# Mutating a minibinder against a bacterial heme NO-binding protein

The target was a bacterial heme NO-binding domain-containing protein.

Target sequence: MYGLVNKAVRDLVCATQGEDVWEEIVELAGIDEDTFISMRPYPDELTYKLVAAASERLQLPAAAILTLFGEHWTKFTAREGYGDLIRGSGDSVEEFLGNLDAMHARVAMSFPELRPPSFRVERGDEGLLLHYMSEREGLAPMVVGLLTGLGAHFKEEVEVTQVKSRAEHGHDVFLVRTRAASTT

Starting binder sequence: DEEIERIMRRVERMLRRELDRDIRELEEREEDDDDDDDDEERRIDYEELERDLNPFLDILRVILEFLNENGLGSPANNPEFLIFLMPFLQL

Backbone model:
Amino acid sequence: MYGLVNKAVRDLVCATQGEDVWEEIVELAGIDEDTFISMRPYPDELTYKLVAAASERLQLPAAAILTLFGEHWTKFTAREGYGDLIRGSGDSVEEFLGNLDAMHARVAMSFPELRPPSFRVERGDEGLLLHYMSEREGLAPMVVGLLTGLGAHFKEEVEVTQVKSRAEHGHDVFLVRTRAASTT
Amino acid sequence: DEEIERIMRRVERMLRRELDRDIRELEEREEDDDDDDDDEERRIDYEELERDLNPFLDILRVILEFLNENGLGSPANNPEFLIFLMPFLQL
């Protein structure tokens, strides 16, 4: 994964626990890197080691750590002046998700080495069904966090429920329900 | 095309600021090391860092072109939204 993903992990830990806890997590992970170049690709194993070490040190399940990172990503990438971060990028989370799979297909054509996932969307009775298929395992909880955080870009509250798991059904399926956020 | 190039110049400036921050962090760590810093193992390869930028920009350009072609408004006015999308490409 790109170093900016690992920097977001560092930022979350430093912001919530302090730099001393981050240093302990790096030592526990057994990695040589304690700083990252945002635009440099790193082995996926580095990210998995960080998550496992954070899980052990903070006494939280790895899935909870991944969901927190997904949610934090919105804050990490947000800057001052992004109150309407997605103004003009679509009218809703549902519209954005409806285009997501085609966007990934376009990127995969030009950059197959990224091995991007598939996010196929279909409308269900209770909301959108998002089919998540990836060569990478164990990242479904981070997808939950990212989808939840996506709501901030559209001024929507996003509820995500996993309705099928990769372990039992070959791929993950999420039920995504949205509603307008309170205007304040 | 001129609007896409304008936006990509904004994106590149933002990423270069991030790269400069990463470089400063690396330089601070090198200065904190003792006499072993004459080893080439610890040297910062600025050319390699520049080479990392181009593939990243190329990915963001493809995303921007897709959004523009599909009428997804003005992600063009928000370069950090392009960066926000990067985890969706890797997971």
């Amino acid at each position: 994964m790109y170093g900016l993903v690992n920097k977001a992990v560092r930022d979350l830990v430093c912001a919530t626990q302090g730099e001393d806890v981050w240093e302990e997590i790096v030592e526990l992970a057994g990695i040589d890197e304690d700083t990252f170049i945002s635009m440099r690709p790193y082995p996926d194993e580095l990210t998995y080691k960080l998550v496992a070490a954070a899980s052990e040190r903070l006494q939280l399940p790895a899935a909870a750590i991944l969901t927190l990172f997904g949610e934090h990503w919105t804050k990490f990438t947000a800057r001052e002046g992004y109150g309407d971060l997605i103004r003009g990028s679509g009218d809703s989370v549902e519209e954005f998700l409806g285009n997501l799979d085609a966007m990934h297909a376009r990127v995969a054509m030009s950059f197959p080495e990224l091995r991007p996932p598939s996010f196929r969307v279909e409308r269900g009775d209770e909301g959108l069904l998002l089919h998540y298929m990836s060569e990478r395992e164990g990242l479904a909880p981070m997808v939950v966090g990212l989808l939840t955080g996506l709501g901030a870009h559209f001024k929507e509250e996003v509820e995500v429920t996993q309705v099928k798991s990769r372990a039992e059904h070959g791929h993950d399926v999420f039920l995504v329900r949205t509603r307008a956020a309170s205007t304040t | 095309d001129e609007e896409i190039e304008r936006i990509m110049r904004r994106v590149e400036r933002m990423l270069r600021r991030e790269l400069d921050r990463d470089i400063r962090e690396l330089e601070e760590r090198e200065e904190d090391d003792d006499d072993d810093d004459d080893d080439e193992e610890r040297r910062i390869d600025y050319e390699e860092l520049e080479r990392d930028l181009n593939p990243f920009l190329d990915i963001l350009r493809v995303i921007l072109e897709f959004l523009n072609e599909n009428g997804l408004g003005s992600p063009a006015n928000n370069p950090e939204f392009l960066i926000f999308l990067m985890p969706f490409l890797q997971l």

All structures and outcomes here were computed, so statements about binding describe the quality of a modelled interface and were never tested at the bench.

## Round 1: p.Leu26Met

The mutation p.Leu26Met, in the binder's first helix, left the ranking about level with the starting design. Leucine had rested against target Ile37. The longer methionine kept that contact and also reached target Thr35, while binder Arg29 gained a salt bridge to target Glu19. These additions brought no predicted benefit, and the starting design remained the incumbent.

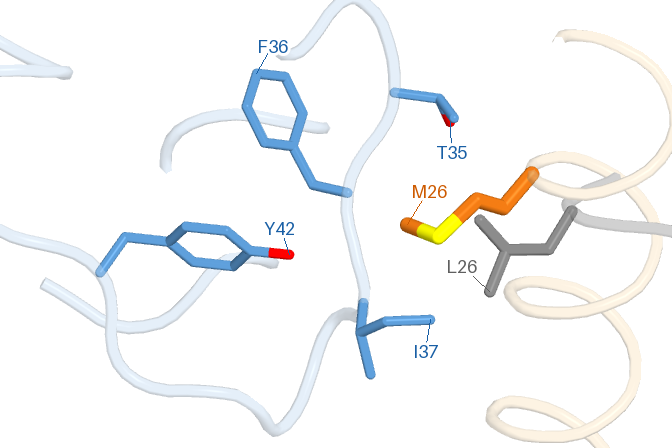
Close-up of p.Leu26Met, with the old side chain in gray, the new one in orange, and target Thr35, Phe36, Ile37 and Tyr42 in blue. Here and below, any dashes link polar atoms that lie close in one sampled model; a bond that most other predictions lack is treated as absent in the text.

## Round 2: p.Asn77Ala

In the third helix, p.Asn77Ala was predicted neither to improve nor to impair binding. Neither asparagine nor alanine made a lasting contact with the target, so removing the amide probably cost the interface nothing. The incumbent kept Asn77.

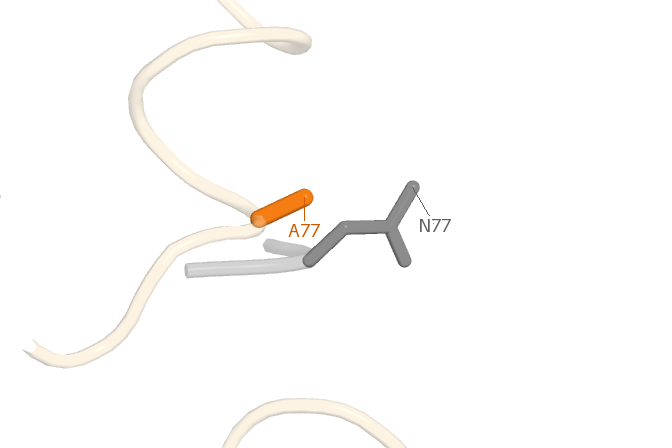
The site of p.Asn77Ala, with no target residue near enough to be drawn.

## Round 3: p.Leu72Met

Predicted binding stayed about the same with p.Leu72Met, also in the third helix. Leucine had lain against target Ser89 and Asn99, whereas methionine retained only Asn99. The contact with Ser89 therefore seemed dispensable, and the mutation was not carried forward.

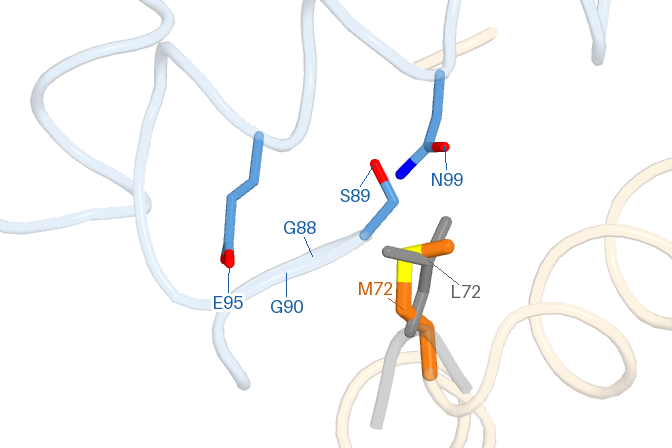
The mutation p.Leu72Met beside target Ser89, Glu95 and Asn99.

## Round 4: p.Phe81Met

The fourth-helix mutation p.Phe81Met ranked alongside the incumbent and was not kept. The phenylalanine ring had met two target rings, Phe96 and His153, while methionine found no consistent partner. Nearby, binder Phe84 picked up target Thr77. Losing aromatic packing might have been expected to hurt, and the contacts did not clearly explain why it was tolerated.

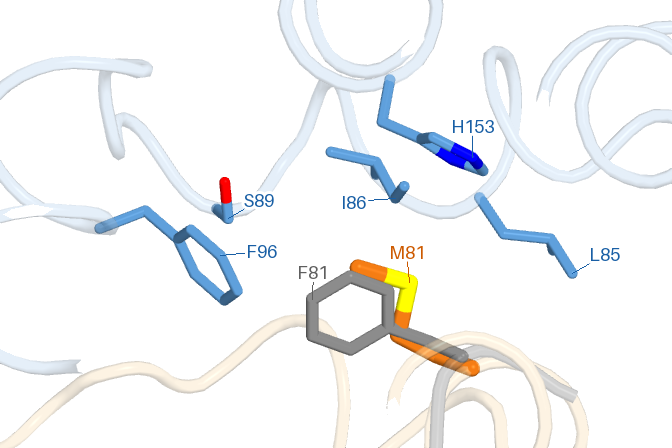
View of p.Phe81Met among target Leu85, Ile86, Phe96 and His153.

## Round 5: p.Gln90Trp

At the end of the fourth helix, p.Gln90Trp had little effect on the predicted stability of the complex. Glutamine had touched target Met1 and Tyr2 and hydrogen-bonded to the Tyr2 backbone. Tryptophan gave up that bond and lay against target Tyr2 and Val5, while the binder's backbone hydrogen bond to target Arg136 survived.

Elsewhere, binder Ile59 and Met86 lost contact with target Tyr2. Target Thr35 gained a contact with binder Leu26 but lost its hydrogen bond to binder Glu25. The large ring's new packing may have been offset by these losses, and Gln90 stayed.

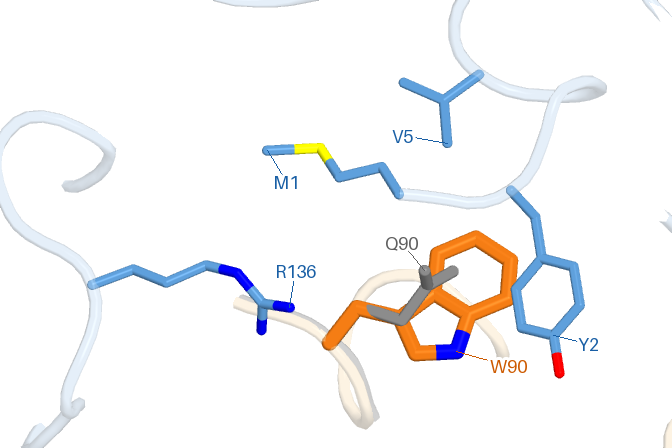
The mutation p.Gln90Trp with target Met1, Tyr2, Val5 and Arg136.

## Round 6: p.Leu91Ile

Changing the binder's last residue with p.Leu91Ile gave a comparable predicted binder. Both isomers contacted target Leu139, Met142 and Val143, but isoleucine exchanged packing against target Tyr132 and Leu146 for Phe119. The residue's backbone still hydrogen-bonded to target Tyr132 and Ser134. This hydrophobic pocket appeared to accept either branching pattern, and the incumbent was unchanged.

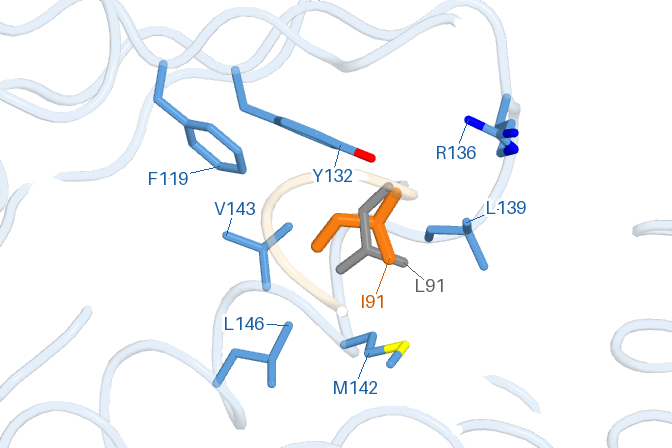
Close-up of p.Leu91Ile amid target Phe119, Tyr132, Leu139, Met142, Val143 and Leu146.

## Round 7: p.Glu80Gln

Removing a negative charge from the fourth helix with p.Glu80Gln made no real difference to the ranking. Glutamine preserved the contact with target Tyr82 and added one with the target's own Glu80, while binder Leu26 reached target Thr35. A neutral amide could have eased repulsion near that target acid, but no advantage emerged and the mutation was dropped.

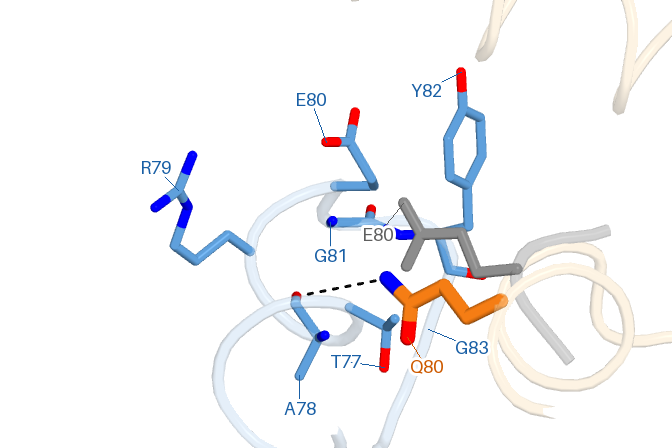
The binder mutation p.Glu80Gln near target Ala78, Glu80 and Tyr82.

## Round 8: p.Val62Leu

In the second helix, p.Val62Leu was predicted to leave binding much as it was. Valine and leucine both sat against target Arg106, Val107 and Phe111. The site apparently had room for an extra carbon but offered it no new partner, so the incumbent retained valine.

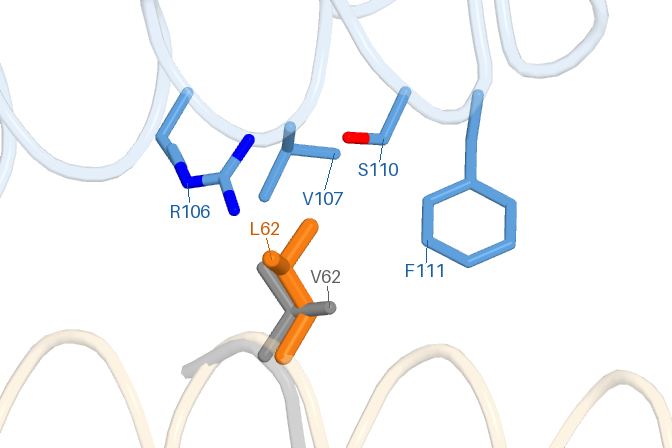
View of p.Val62Leu with target Arg106, Val107, Ser110 and Phe111.

## Round 9: p.Glu80Lys

The charge reversal p.Glu80Lys ranked about even with the incumbent and was set aside. Lysine leaned on target Tyr82 as glutamate had, and binder Leu26 and Met86 gained contacts with target Thr35 and Leu4, respectively. With acidic, neutral and basic side chains faring alike, charge seemed to matter little at this position.

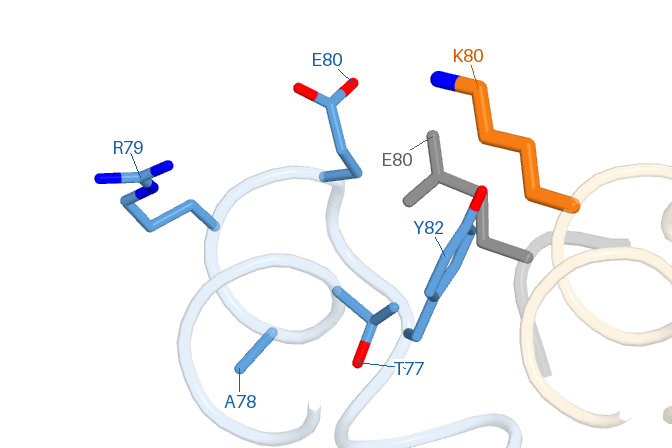
The binder mutation p.Glu80Lys alongside target Arg79, Glu80 and Tyr82.

## Round 10: p.Ser74Gly

The third-helix mutation p.Ser74Gly was predicted neither to stabilize nor to destabilize the complex. Serine had only grazed target Arg87, Gly88 and Ser89, and glycine merely brushed target Asp91. Binder Glu25 also lost its hydrogen bond to target Thr35. Such a peripheral serine probably had little to contribute, and the incumbent stood.

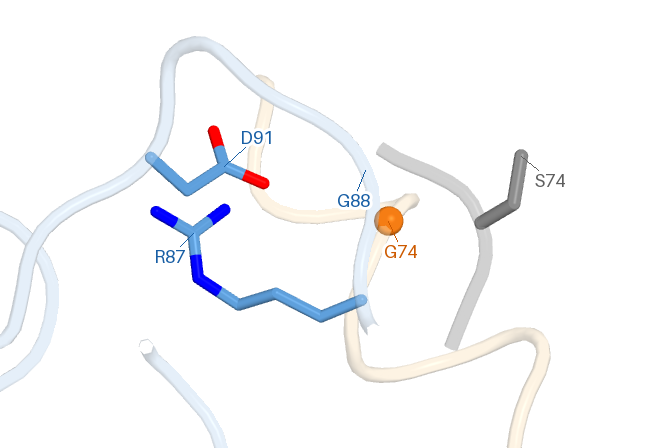
The site of p.Ser74Gly near target Arg87, Gly88 and Asp91.

## Round 11: p.Phe66Met

With p.Phe66Met in the second helix, the ranking held roughly steady. Phenylalanine had covered target Asn99, Ala102 and Met103; methionine kept the latter two and traded Asn99 for Arg106. A flexible nonpolar chain seemed an adequate substitute for the ring, but it was not adopted.

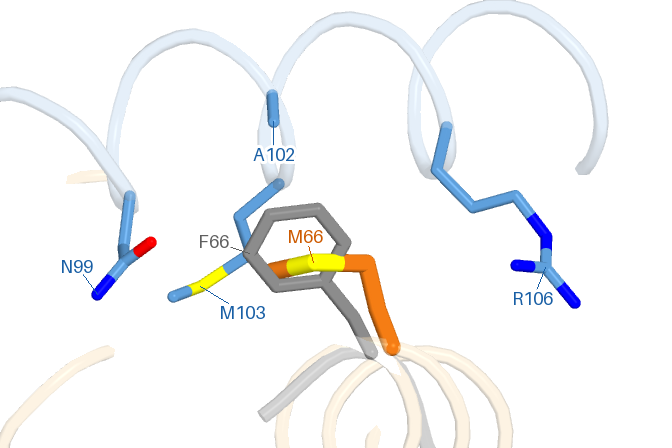
Close-up of p.Phe66Met with target Asn99, Ala102, Met103 and Arg106.

## Round 12: p.Phe81Thr

Back in the fourth helix, p.Phe81Thr produced neither a better nor a poorer predicted binder. The small, polar threonine touched target Leu85 in place of Phe96 and His153. Binder Phe84 exchanged target Leu150 and His153 for Tyr82, binder Met86 gained target Leu4, and binder Pro87 lost target Leu146. Together with round 4, this suggested that the helix could rearrange its contacts and manage without a ring at position 81. Phenylalanine remained in the incumbent.

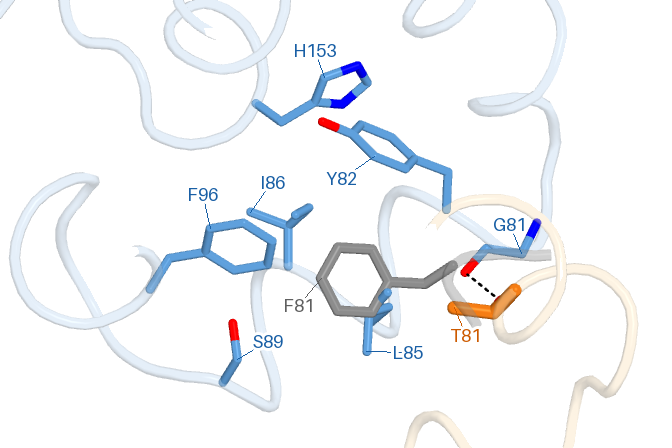
The mutation p.Phe81Thr among target Tyr82, Leu85, Phe96 and His153.

## Round 13: p.Glu25Gln

Predicted binding was essentially unchanged by p.Glu25Gln in the first helix. Glutamate had formed a salt bridge with target Arg10 and had both touched and hydrogen-bonded to target Thr35. Glutamine kept only a glancing contact with Thr35. Polar interactions compete with water and can yield little net benefit, which may explain the tolerance. The mutation was not retained.

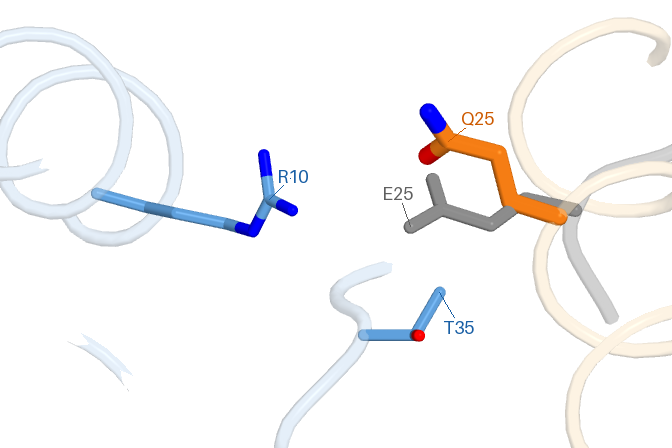
View of p.Glu25Gln with target Arg10 and Thr35.

## Round 14: p.Glu80Asn

The shorter amide of p.Glu80Asn ranked on a par with the incumbent, which stayed in place. Asparagine still reached target Tyr82, as glutamate, glutamine and lysine had. That contact appeared to demand no particular length or charge among these polar side chains.

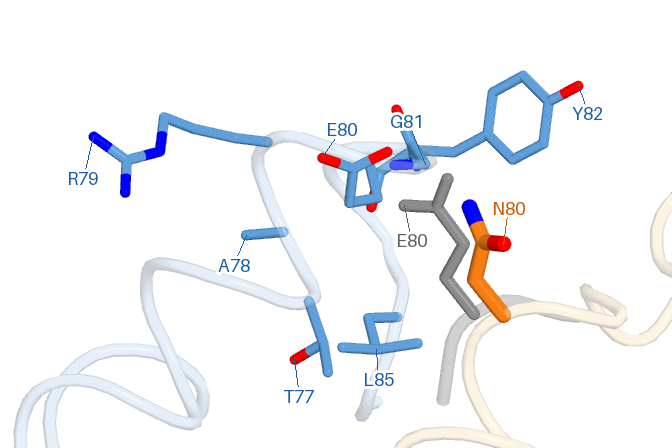
The binder mutation p.Glu80Asn near target Thr77, Ala78, Tyr82 and Leu85.

## Round 15: p.Pro87Met

In the fourth helix, p.Pro87Met was predicted to stabilize the complex, and the variant became the incumbent. Proline had contacted target Trp73 and Leu146. Methionine held both and extended to target Val5, Phe69 and Met142. Its long, flexible, nonpolar side chain probably filled hydrophobic space that the compact proline ring could not reach.

Binder Leu91 also gained target Phe119, and binder Leu26 gained target Thr35. The design ranked higher despite losing the hydrogen bond from binder Glu25 to target Thr35 and the contact between binder Ile59 and target Tyr2.

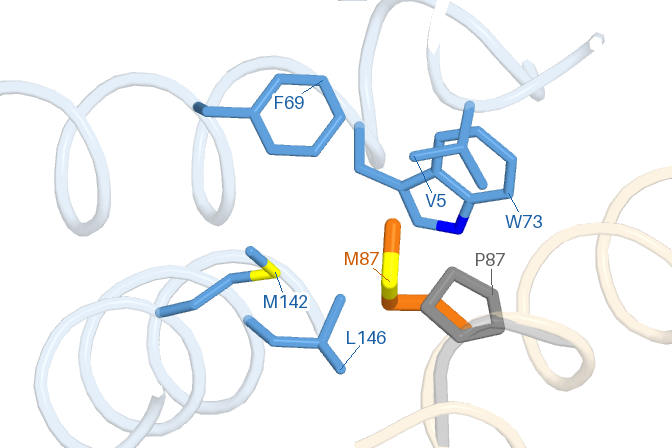
Close-up of p.Pro87Met amid target Val5, Phe69, Trp73, Met142 and Leu146.

## Round 16: p.Leu89Pro

Added to the Met87 incumbent, p.Leu89Pro gave a better predicted binder and was carried forward. Near the end of the fourth helix, proline touched target His104 and Val107 just as leucine had, so its own contacts did not explain the gain.

The differences lay elsewhere. Binder Leu67 and Leu72 both gained target Phe96, and binder Ile59 recovered target Tyr2. Binder Leu85 and Phe88 lost target Met103 and Leu146, respectively, and binder Glu18 lost its hydrogen bond to target Ser38. Proline restricts the backbone and may have favored a conformation that seated the binder better.

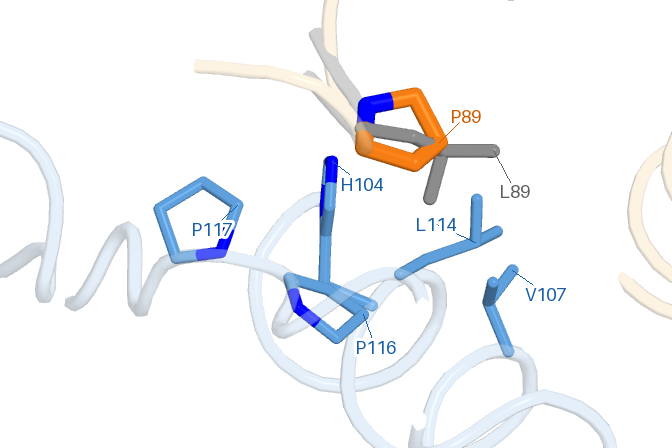
The mutation p.Leu89Pro beside target His104, Val107, Leu114, Pro116 and Pro117.

## Round 17: p.Leu53His

The second-helix mutation p.Leu53His was predicted to impair binding relative to the incumbent carrying Met87 and Pro89, and it was rejected. Leucine had nestled against target Met39, whereas histidine made no persistent target contact. Binder Leu49 also lost target Ile37, and binder Asp22 lost a hydrogen bond to target Ser38. Binder Glu18 exchanged its contact with target Leu4 for a hydrogen bond to Ser38.

Although binder Leu57 now reached Met39, this was apparently insufficient compensation. The polar imidazole probably suited this nonpolar patch poorly and unsettled the neighboring contacts.

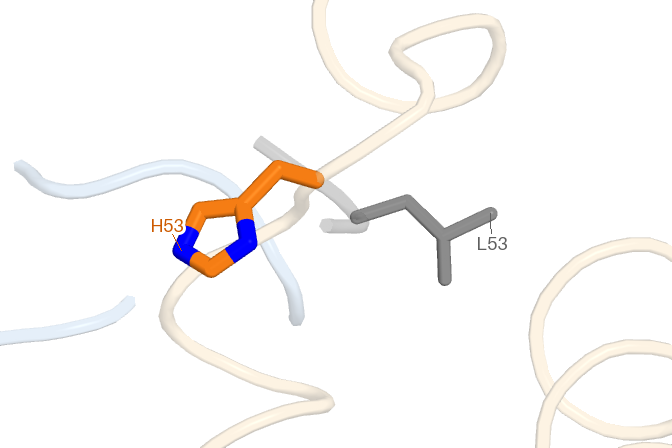
The site of p.Leu53His, with the old binder superimposed on the new pose and no target residue near enough to be drawn.

## The resulting design and what the predictions favored

The best design combined p.Pro87Met with p.Leu89Pro. It ranked far higher than the starting design, and its interface was predicted with confidence.

Final binder sequence: DEEIERIMRRVERMLRRELDRDIRELEEREEDDDDDDDDEERRIDYEELERDLNPFLDILRVILEFLNENGLGSPANNPEFLIFLMMFPQL

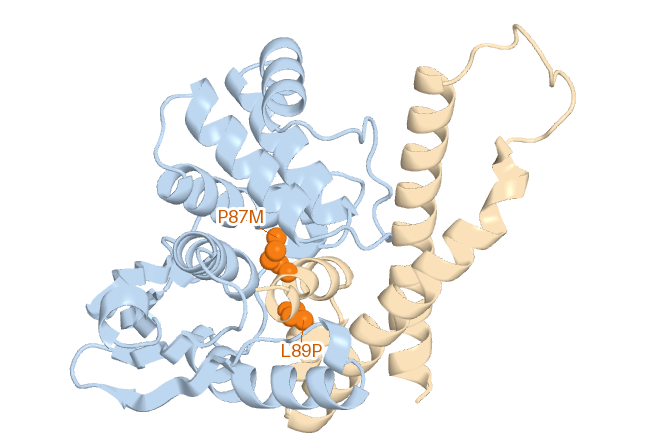
The whole final complex, with the target in pale blue, the binder in pale orange and the side chains that differ from the start as orange spheres.

The predictions favored a binder whose C-terminal segment filled the target's hydrophobic pocket. Long, nonpolar methionine was preferred to proline at binder position 87, and proline to leucine at 89, although the latter was tested only alongside Met87. Around them, binder Phe84, Phe88 and Leu91 supplied bulky nonpolar surfaces, with isoleucine also tolerated at 91. The backbones of binder residues 84, 88, 90 and 91 hydrogen-bonded to target Trp73, His104, Arg136 and Ser134, respectively.

A second nonpolar patch placed binder Leu15, Leu19, Leu26, Leu49, Leu53 and Phe56 around target Ile37 and Met39. Binder Ile59, Val62 and Phe66 covered a surface including target Met103, Val107 and Phe111. Binder acids at 18, 22, 25, 48, 52 and 69 paired with basic target residues, including Lys7, Arg10, Arg40 and Arg106; only Glu25 was tested, and its charge appeared dispensable.

The models gave little reward for nonpolar swaps at binder positions 26, 62, 66 and 72, or for the mutations tried at 74, 77, 80, 81 and 90. The change they disfavored was histidine at 53, which argued for keeping that position nonpolar against target Met39.